Shaping a nanobody against NusG

A tyrosine sits between a leucine and a proline in a loop of NusG, a bacterial transcription termination and antitermination protein. Its ring offers a binder both a surface to lean against and a hydroxyl for hydrogen bonding. NusG was the target here, and the binder was a 126-residue nanobody.

Target sequence: MQFFVLRVASNKEDQVRDKLARKVKIEGLEQYVGRILVPTERVRTQKGGVRRDSERKLYPGYVFIELELDKDGRIPDKVWFMIKETEGVGDFIGSDGKPTPMSPKDQAKMLEEAERPQDAPTLKTEYRKGDKIKVVDGAFANFEGEVDEIFPDKGTVRIITTIFGRPTPLELEHWQIERI

Starting nanobody: QVQLVESGGGLVQAGGSLRLSCAVSGRTSSTRATGWFRQAPGKEREFVATILIIMDHTLYADSVKGRFTISRDTAKNMVFLQMNSLKIEDTALYYCAVALRIDIEEEEEEEGYDYWGQGTQVTVSS

The predicted pose of the binder on its target:
Amino acid sequence: MQFFVLRVASNKEDQVRDKLARKVKIEGLEQYVGRILVPTERVRTQKGGVRRDSERKLYPGYVFIELELDKDGRIPDKVWFMIKETEGVGDFIGSDGKPTPMSPKDQAKMLEEAERPQDAPTLKTEYRKGDKIKVVDGAFANFEGEVDEIFPDKGTVRIITTIFGRPTPLELEHWQIERI
Amino acid sequence: QVQLVESGGGLVQAGGSLRLSCAVSGRTSSTRATGWFRQAPGKEREFVATILIIMDHTLYADSVKGRFTISRDTAKNMVFLQMNSLKIEDTALYYCAVALRIDIEEEEEEEGYDYWGQGTQVTVSS
Repeated sequence: MQFFVLRVASNKEDQVRDKLARKVKIEGLEQYVGRILVPTERVRTQKGGVRRDSERKLYPGYVFIELELDKDGRIPDKVWFMIKETEGVGDFIGSDGKPTPMSPKDQAKMLEEAERPQDAPTLKTEYRKGDKIKVVDGAFANFEGEVDEIFPDKGTVRIITTIFGRPTPLELEHWQIERI
Repeated sequence: QVQLVESGGGLVQAGGSLRLSCAVSGRTSSTRATGWFRQAPGKEREFVATILIIMDHTLYADSVKGRFTISRDTAKNMVFLQMNSLKIEDTALYYCAVALRIDIEEEEEEEGYDYWGQGTQVTVSS
């Protein structure tokens, strides 16, 4: 089996992975489809002296899928159509719409990065207007929103999130959010 | 952090070629994409090309497809832009930029890039 790369919307990687895994099972395609990966790193943050772990995607907008090719070196038609019809899948990385497998070197690097220990904090210290984010700490933990303004002098970021159907600005510390 | 130095700009006749270089130094292990943008006088900076760490996948603006080639030398931490069949409208200040995260919606946008060089001038004469 070889890894291929799917382009997806940056905040849909986990959903696409889960949908693909379910379809593989329902359609009985396990012999052609191996691992489906969304590589992440753990980001350790502190709030009031309490350590918290969160996950950050290493390759936002991409899902890695392990596929068995047929004797002609092509993706079996059943697998191809299952992938292309899955909601949230854009296209394969490749040439002229033809999927290109990852080289052994690129695959090894991706897997090594996904398995690297995350004990040292890798803080995202630069956010930009329009970044899609999730609140990971505080009263609004697990809310999703979009960065509206950054206040470097205060060490805070204003985001717009939806609360009871209303766009609501929140000003949060950098460590209270993470990019989706 | 990451530092970027562009070189290889200059004056060239239409139909000619230039090769731009971007030397990337500092904490380069976290880079995920290196791209080129350009800004002509009185215009907004626009996307030219990018190369992703994933499979060295390349993306090009429509205006440069088939004429420009982006490539990477990982051993030297260098990214190159080979510009062939240059046109007068290619005249601009060319910027190298590095992204620490890849986002499918931002790969061709200034907002997707975290570090920028000072630029190198390319001038195409008739």

All structures and binding changes below are model predictions, not experimental observations. Numbering runs sequentially along each chain rather than by an antibody scheme. A script chose the nanobody's mutations, and each round was compared with the working design, the best one so far. The starting design could not be placed reliably on the target.

The first round, H57L/R101V/I102V/E107P, was predicted to associate with NusG less readily than the start. It put a leucine in CDR2 and stripped charges from CDR3, the second and third binding loops. With neither design reliably docked, no contact explained the result.

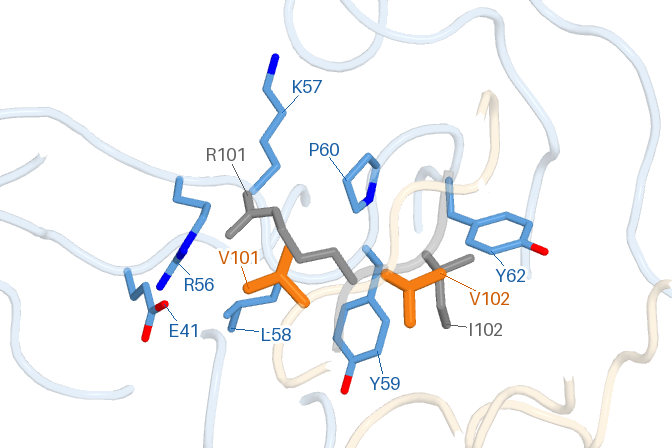
R101V and I102V near target R56, L58, Y59, P60 and Y62, with old side chains gray, new ones orange and target residues blue. These views use one predicted model apiece and draw its polar contacts as dashes; a bond that most other predictions lack is treated as absent in the text.

With L59Y, predicted binding deteriorated. The nanobody's CDR2 gained an aromatic ring, but its placement stayed uncertain, leaving no contacts to interpret.

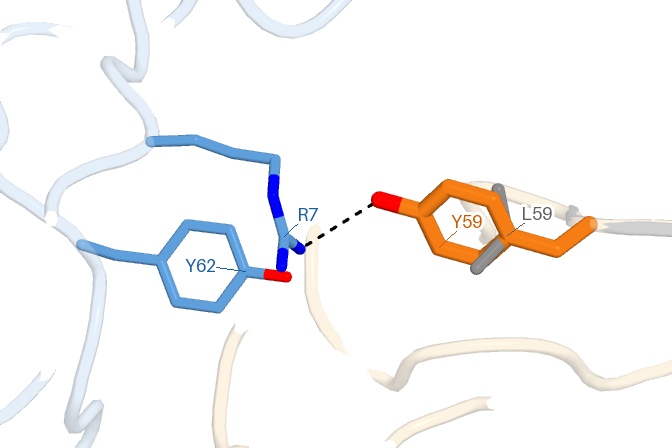
L59Y near target R7 and Y62, with the old binder laid onto the new pose.

I54Q/R101G/Y113G/D114N was expected to leave the nanobody less able to bind. It made a CDR2 position polar and added flexible glycines to CDR3. Again no dependable complex emerged, so the start remained the working design.

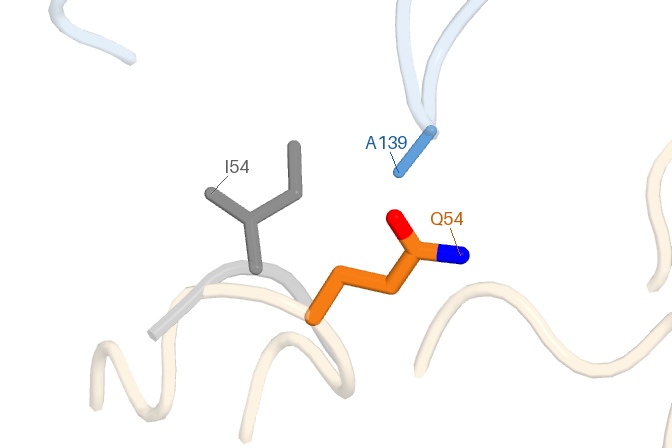
I54Q near target A139, with the old binder laid onto the new pose.

For R101V/I102V, the prediction was a gain in binding, and the pair became the working design. A credible complex appeared. In CDR3, V101 rested against target R56 and P60, while V102 touched target Y59 and Y62 and made a backbone-to-backbone hydrogen bond with target L58. Removing an arginine beside the target's own R56 may have eased repulsion, though neither valine was tested alone. Both had been in the first round, which suggests that H57L, E107P or their combination had cancelled the benefit.

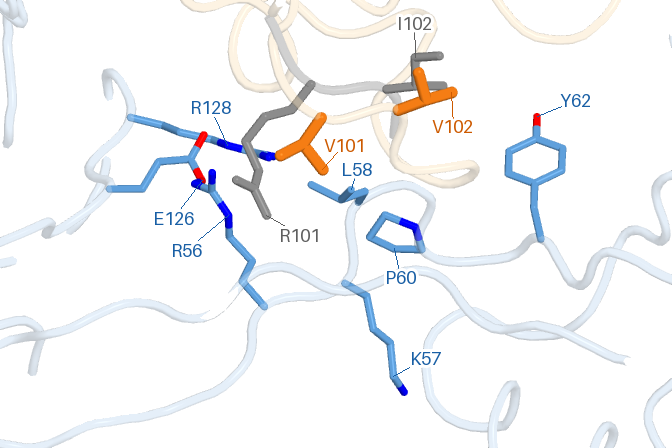
R101V and I102V near target R56, K57, L58, P60 and Y62.

S30R/T34V/D56N/I104K made for a better binder in the model, and all four were carried forward. In CDR3, I104 had lain against target R7, P60, G61 and Y62, with a backbone hydrogen bond to P60. K104 instead lay along target R7, despite their shared charge, and hydrogen bonded to target S10. In CDR1, R30 came near another positive residue, target R116, and V34 stayed out of contact. N56 in CDR2 just grazed target I93.

The nanobody also moved. Its L52 reached target Y62 and its I54 reached target D106 and K109, while I53 left target Y59 and K109 and R32 left target L58. The new seating may have mattered more than any single mutation.

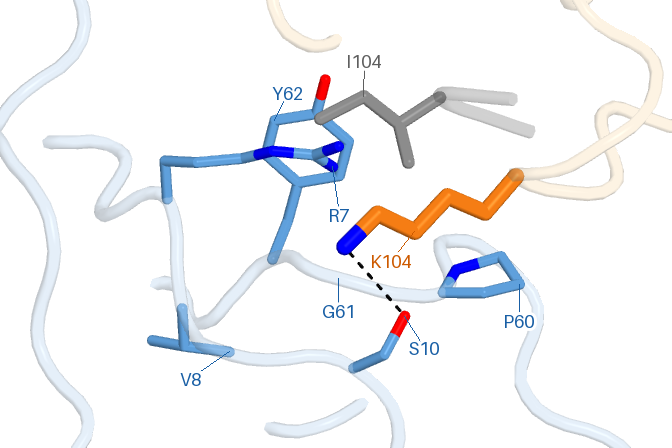
I104K near target R7, S10, P60, G61 and Y62.

The I54D variant was predicted to associate less readily than the working design. I54 had nestled among target Y59, F64, D106, K109 and M110. Aspartate hydrogen bonded to Y59 and formed a salt bridge with K109, but gave up F64 and M110 and sat near the target's acidic D106 and E113. As the nanobody shifted, its R27 also lost a salt bridge with target D153. The new polar bonds apparently could not pay for putting a charge into a partly greasy pocket.

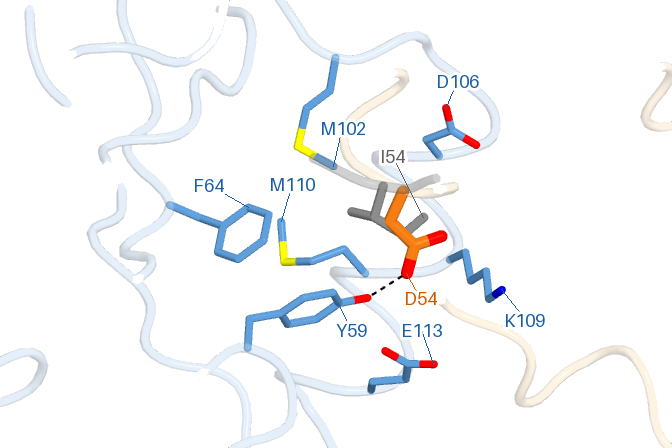
I54D near target Y59, F64, D106, K109, M110 and E113.

After R30K/L52Q/K104R/G112R, modelled binding declined. K30 still faced target R116, and Q52 added a hydrogen bond to its contact with target Y62. In CDR3, however, R104 no longer held target R7 or S10, and position 112 lost its backbone hydrogen bond to target K124. The lost contacts plausibly outweighed the new one.

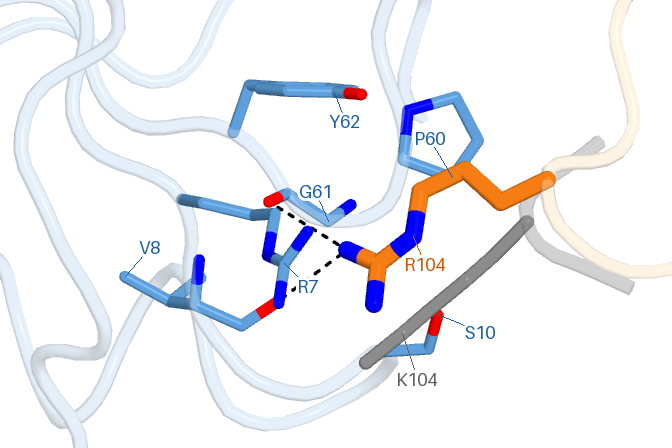
K104R near target R7, S10, P60, G61 and Y62.

D114T was expected to leave the nanobody a weaker binder. This CDR3 aspartate had no lasting contact with NusG, and threonine only brushed target T125. The nanobody shifted, but the contacts gave no clear reason for the decline.

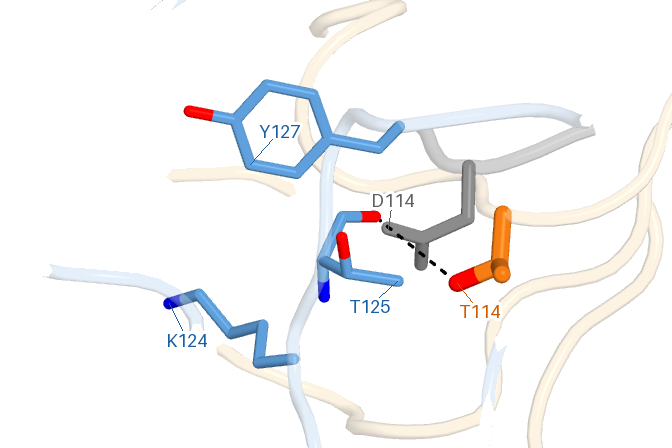
D114T near target K124, T125 and Y127.

The prediction for L52Y/N56D was a large loss of binding, with no reliable complex left. In CDR2, L52 had leaned on target Y62 and N56 had skimmed target I93. A bulkier ring might have crowded the first contact, or the restored charge might have been unwelcome near the second.

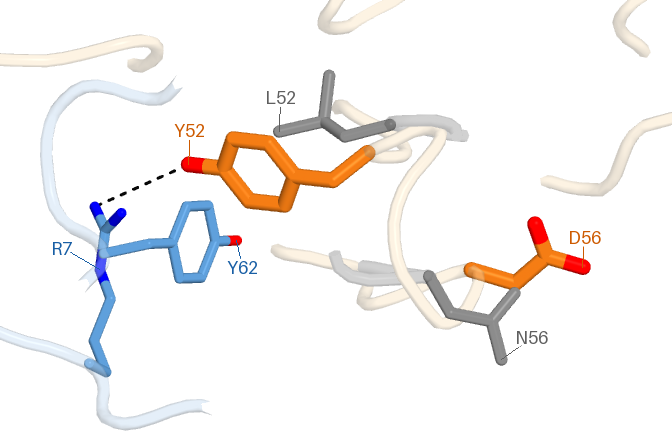
L52Y and N56D near target R7 and Y62.

R30N/I54F/M55F/H57R made for a far worse predicted binder, which could no longer be docked with confidence. Besides I54 in its pocket, this replaced M55, which had lain against target V5, Y59, Y62 and F64, and H57, which had hydrogen bonded to target Y62 and touched I93. Rigid phenylalanines may have fitted poorly where slimmer chains had sat, but the four mutations could not be separated.

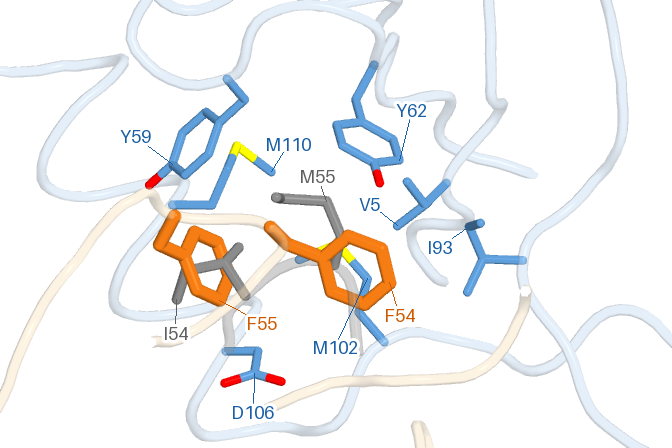
I54F and M55F near target V5, Y59, Y62, I93 and M110.

With L52V, the nanobody was predicted to associate less readily. The shorter valine hardly reached target Y62, where leucine had made firm contact, and the nanobody's I54 lost target M110. Leucine's extra reach probably helped seat CDR2 in this pose.

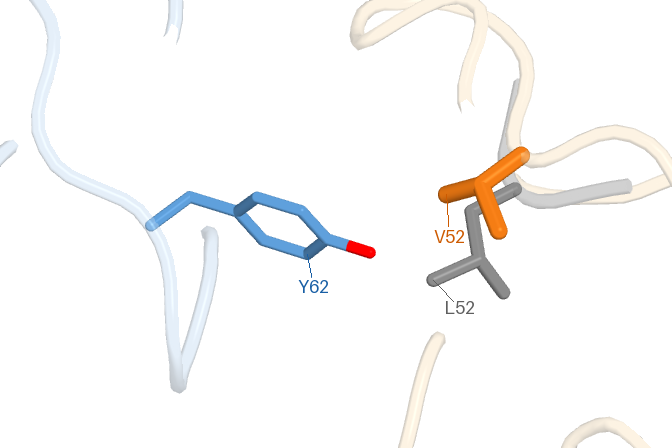
L52V beside target Y62.

Following R30Y/G112P/D114N/Y115W, computed binding deteriorated sharply and the placement became unreliable. G112 had made a backbone hydrogen bond to target K124, and Y115 had lightly touched target P152 and D153. Proline restricts the backbone and lacks an amide hydrogen, so it may have disturbed this end of CDR3, though the other mutations could share the blame.

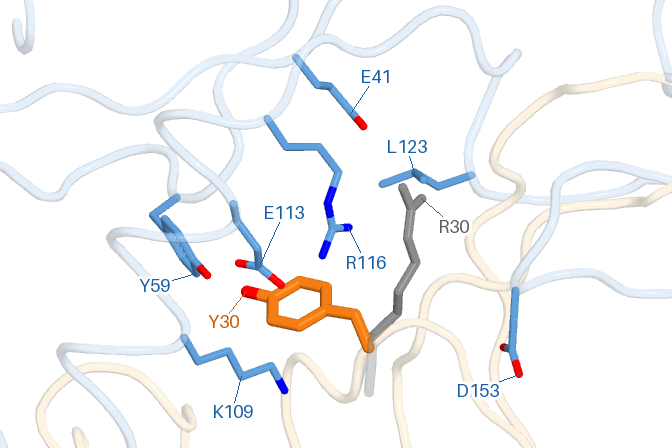
R30Y near target K109, E113 and R116, with the variant laid onto the earlier design's pose.

N56D/Y115L was expected to leave the nanobody much less able to bind. The two positions lost their faint contacts, 56 with target I93 and 115 with target P152 and D153. The nanobody settled differently, gaining some contacts but pulling I54 off target F64 and M55 off target Y59 and Y62. Both variants that restored D56 fared badly, which casts suspicion on it, although it never came alone.

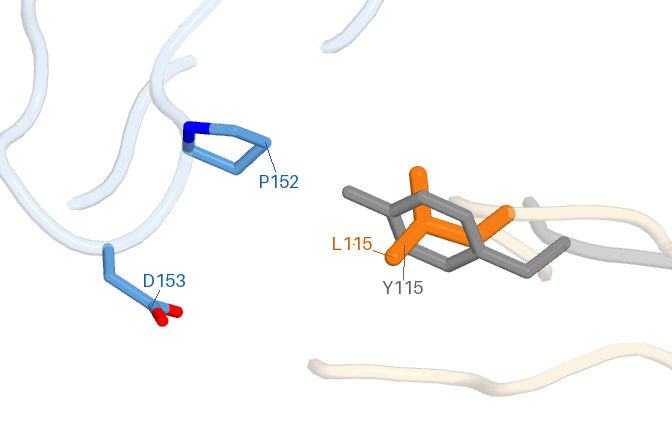
Y115L near target P152 and D153.

For L100P/V101A, the model called a large loss of binding and found no trustworthy complex. L100 had rested against target P152, and V101, in the working design's pose, against target K124. The pair removed hydrophobic surface and constrained the backbone just ahead of V102, and either effect might have unseated CDR3.

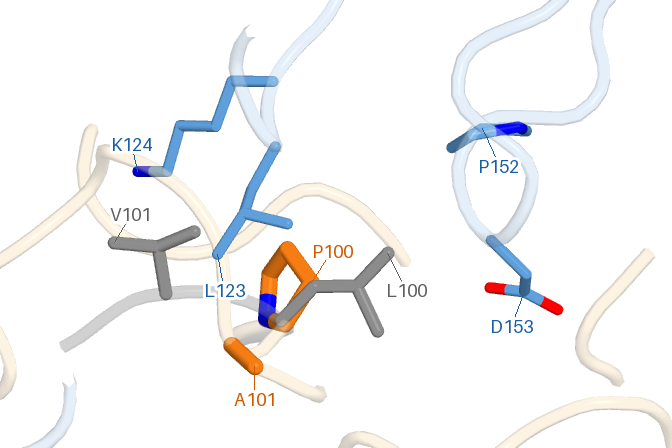
L100P and V101A near target L123, K124, P152 and D153, with the variant laid onto the earlier design's pose.

I53T made for a much poorer binder in the prediction, and its position on NusG became uncertain. I53 had only grazed target D106, too little to explain such a drop. The isoleucine may instead have supported the shape of CDR2, holding I54 and M55 in place.

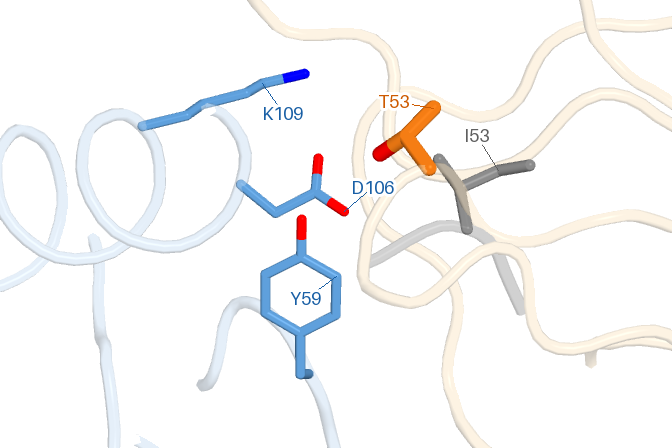
I53T near target Y59, D106 and K109.

The M55P/H57F/V101R/K104Y variant was predicted to associate far less readily, with no convincing placement. It replaced the methionine on the target's hydrophobic patch, the histidine bonded to target Y62 and the lysine bonded to target S10, and it restored the starting arginine at 101. Disturbing CDR2 and CDR3 together left no way to single out a cause.

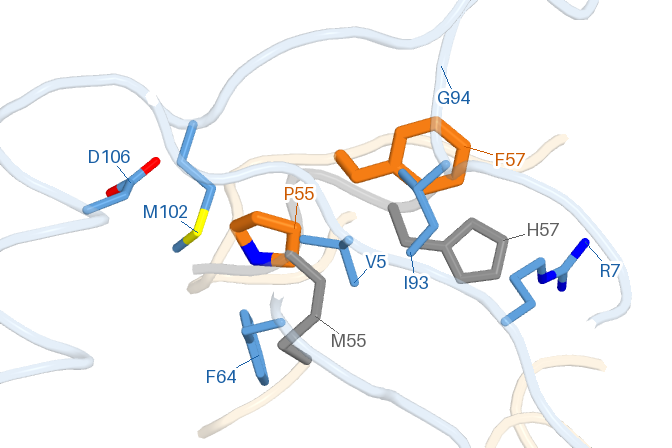
M55P and H57F near target V5, R7, F64, I93 and M102.

With E109T, predicted binding improved, and the mutation was kept. Neither residue made steady contact with NusG from this spot in CDR3's run of glutamates. Elsewhere, the nanobody's R32 gained target L58, I54 gained target M102 and V101 regained target R56. Meanwhile L52 left target Y62, H57 lost its hydrogen bond to that tyrosine and M55 left target F64. The effect was presumably indirect, perhaps from easing repulsion within the acidic loop.

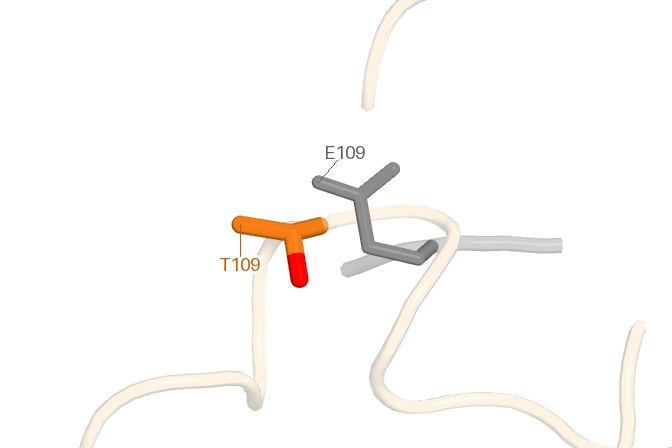
E109T, with no target residue close enough to be drawn.

That variant was the best overall. It carried S30R/T34V/D56N/R101V/I102V/I104K/E109T, had a confidently modelled interface and was predicted to bind far better than the start.

Final nanobody: QVQLVESGGGLVQAGGSLRLSCAVSGRTSRTRAVGWFRQAPGKEREFVATILIIMNHTLYADSVKGRFTISRDTAKNMVFLQMNSLKIEDTALYYCAVALVVDKEEEETEEGYDYWGQGTQVTVSS

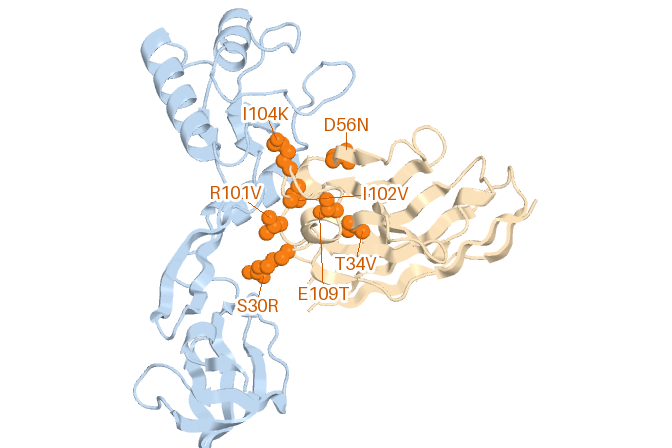
The final complex, with the target pale blue, the binder pale orange and side chains that differ from the start as orange spheres.

The predictions favor a nanobody that grips the target's L58 to Y62 stretch with CDR2 and CDR3 together. In CDR2, they favor nonaromatic hydrophobic side chains: I54 among target Y59, F64, M102 and M110, M55 against target V5, Y59 and Y62, and isoleucine beside them at 53. In CDR3, they favor compact valines at 101 and 102, with backbone hydrogen bonds from V102 to target L58 and from K104 to target P60. Polar contacts finished the rim, where the nanobody's R27 and R32 formed salt bridges with target D153 and E113, and its E105 and E107 hydrogen bonded to target S10 and Y62.

The clearest things to avoid, by these predictions, are an acidic residue at 54, a small polar one at 53 and a shortened side chain at 52. Prolines, added aromatic bulk in CDR2 and aspartate at 56 also look risky, though that evidence came mostly from combined mutations. Positions with little or no contact deserve care too, since changes at 53, 109 and 114 each moved the predicted binding.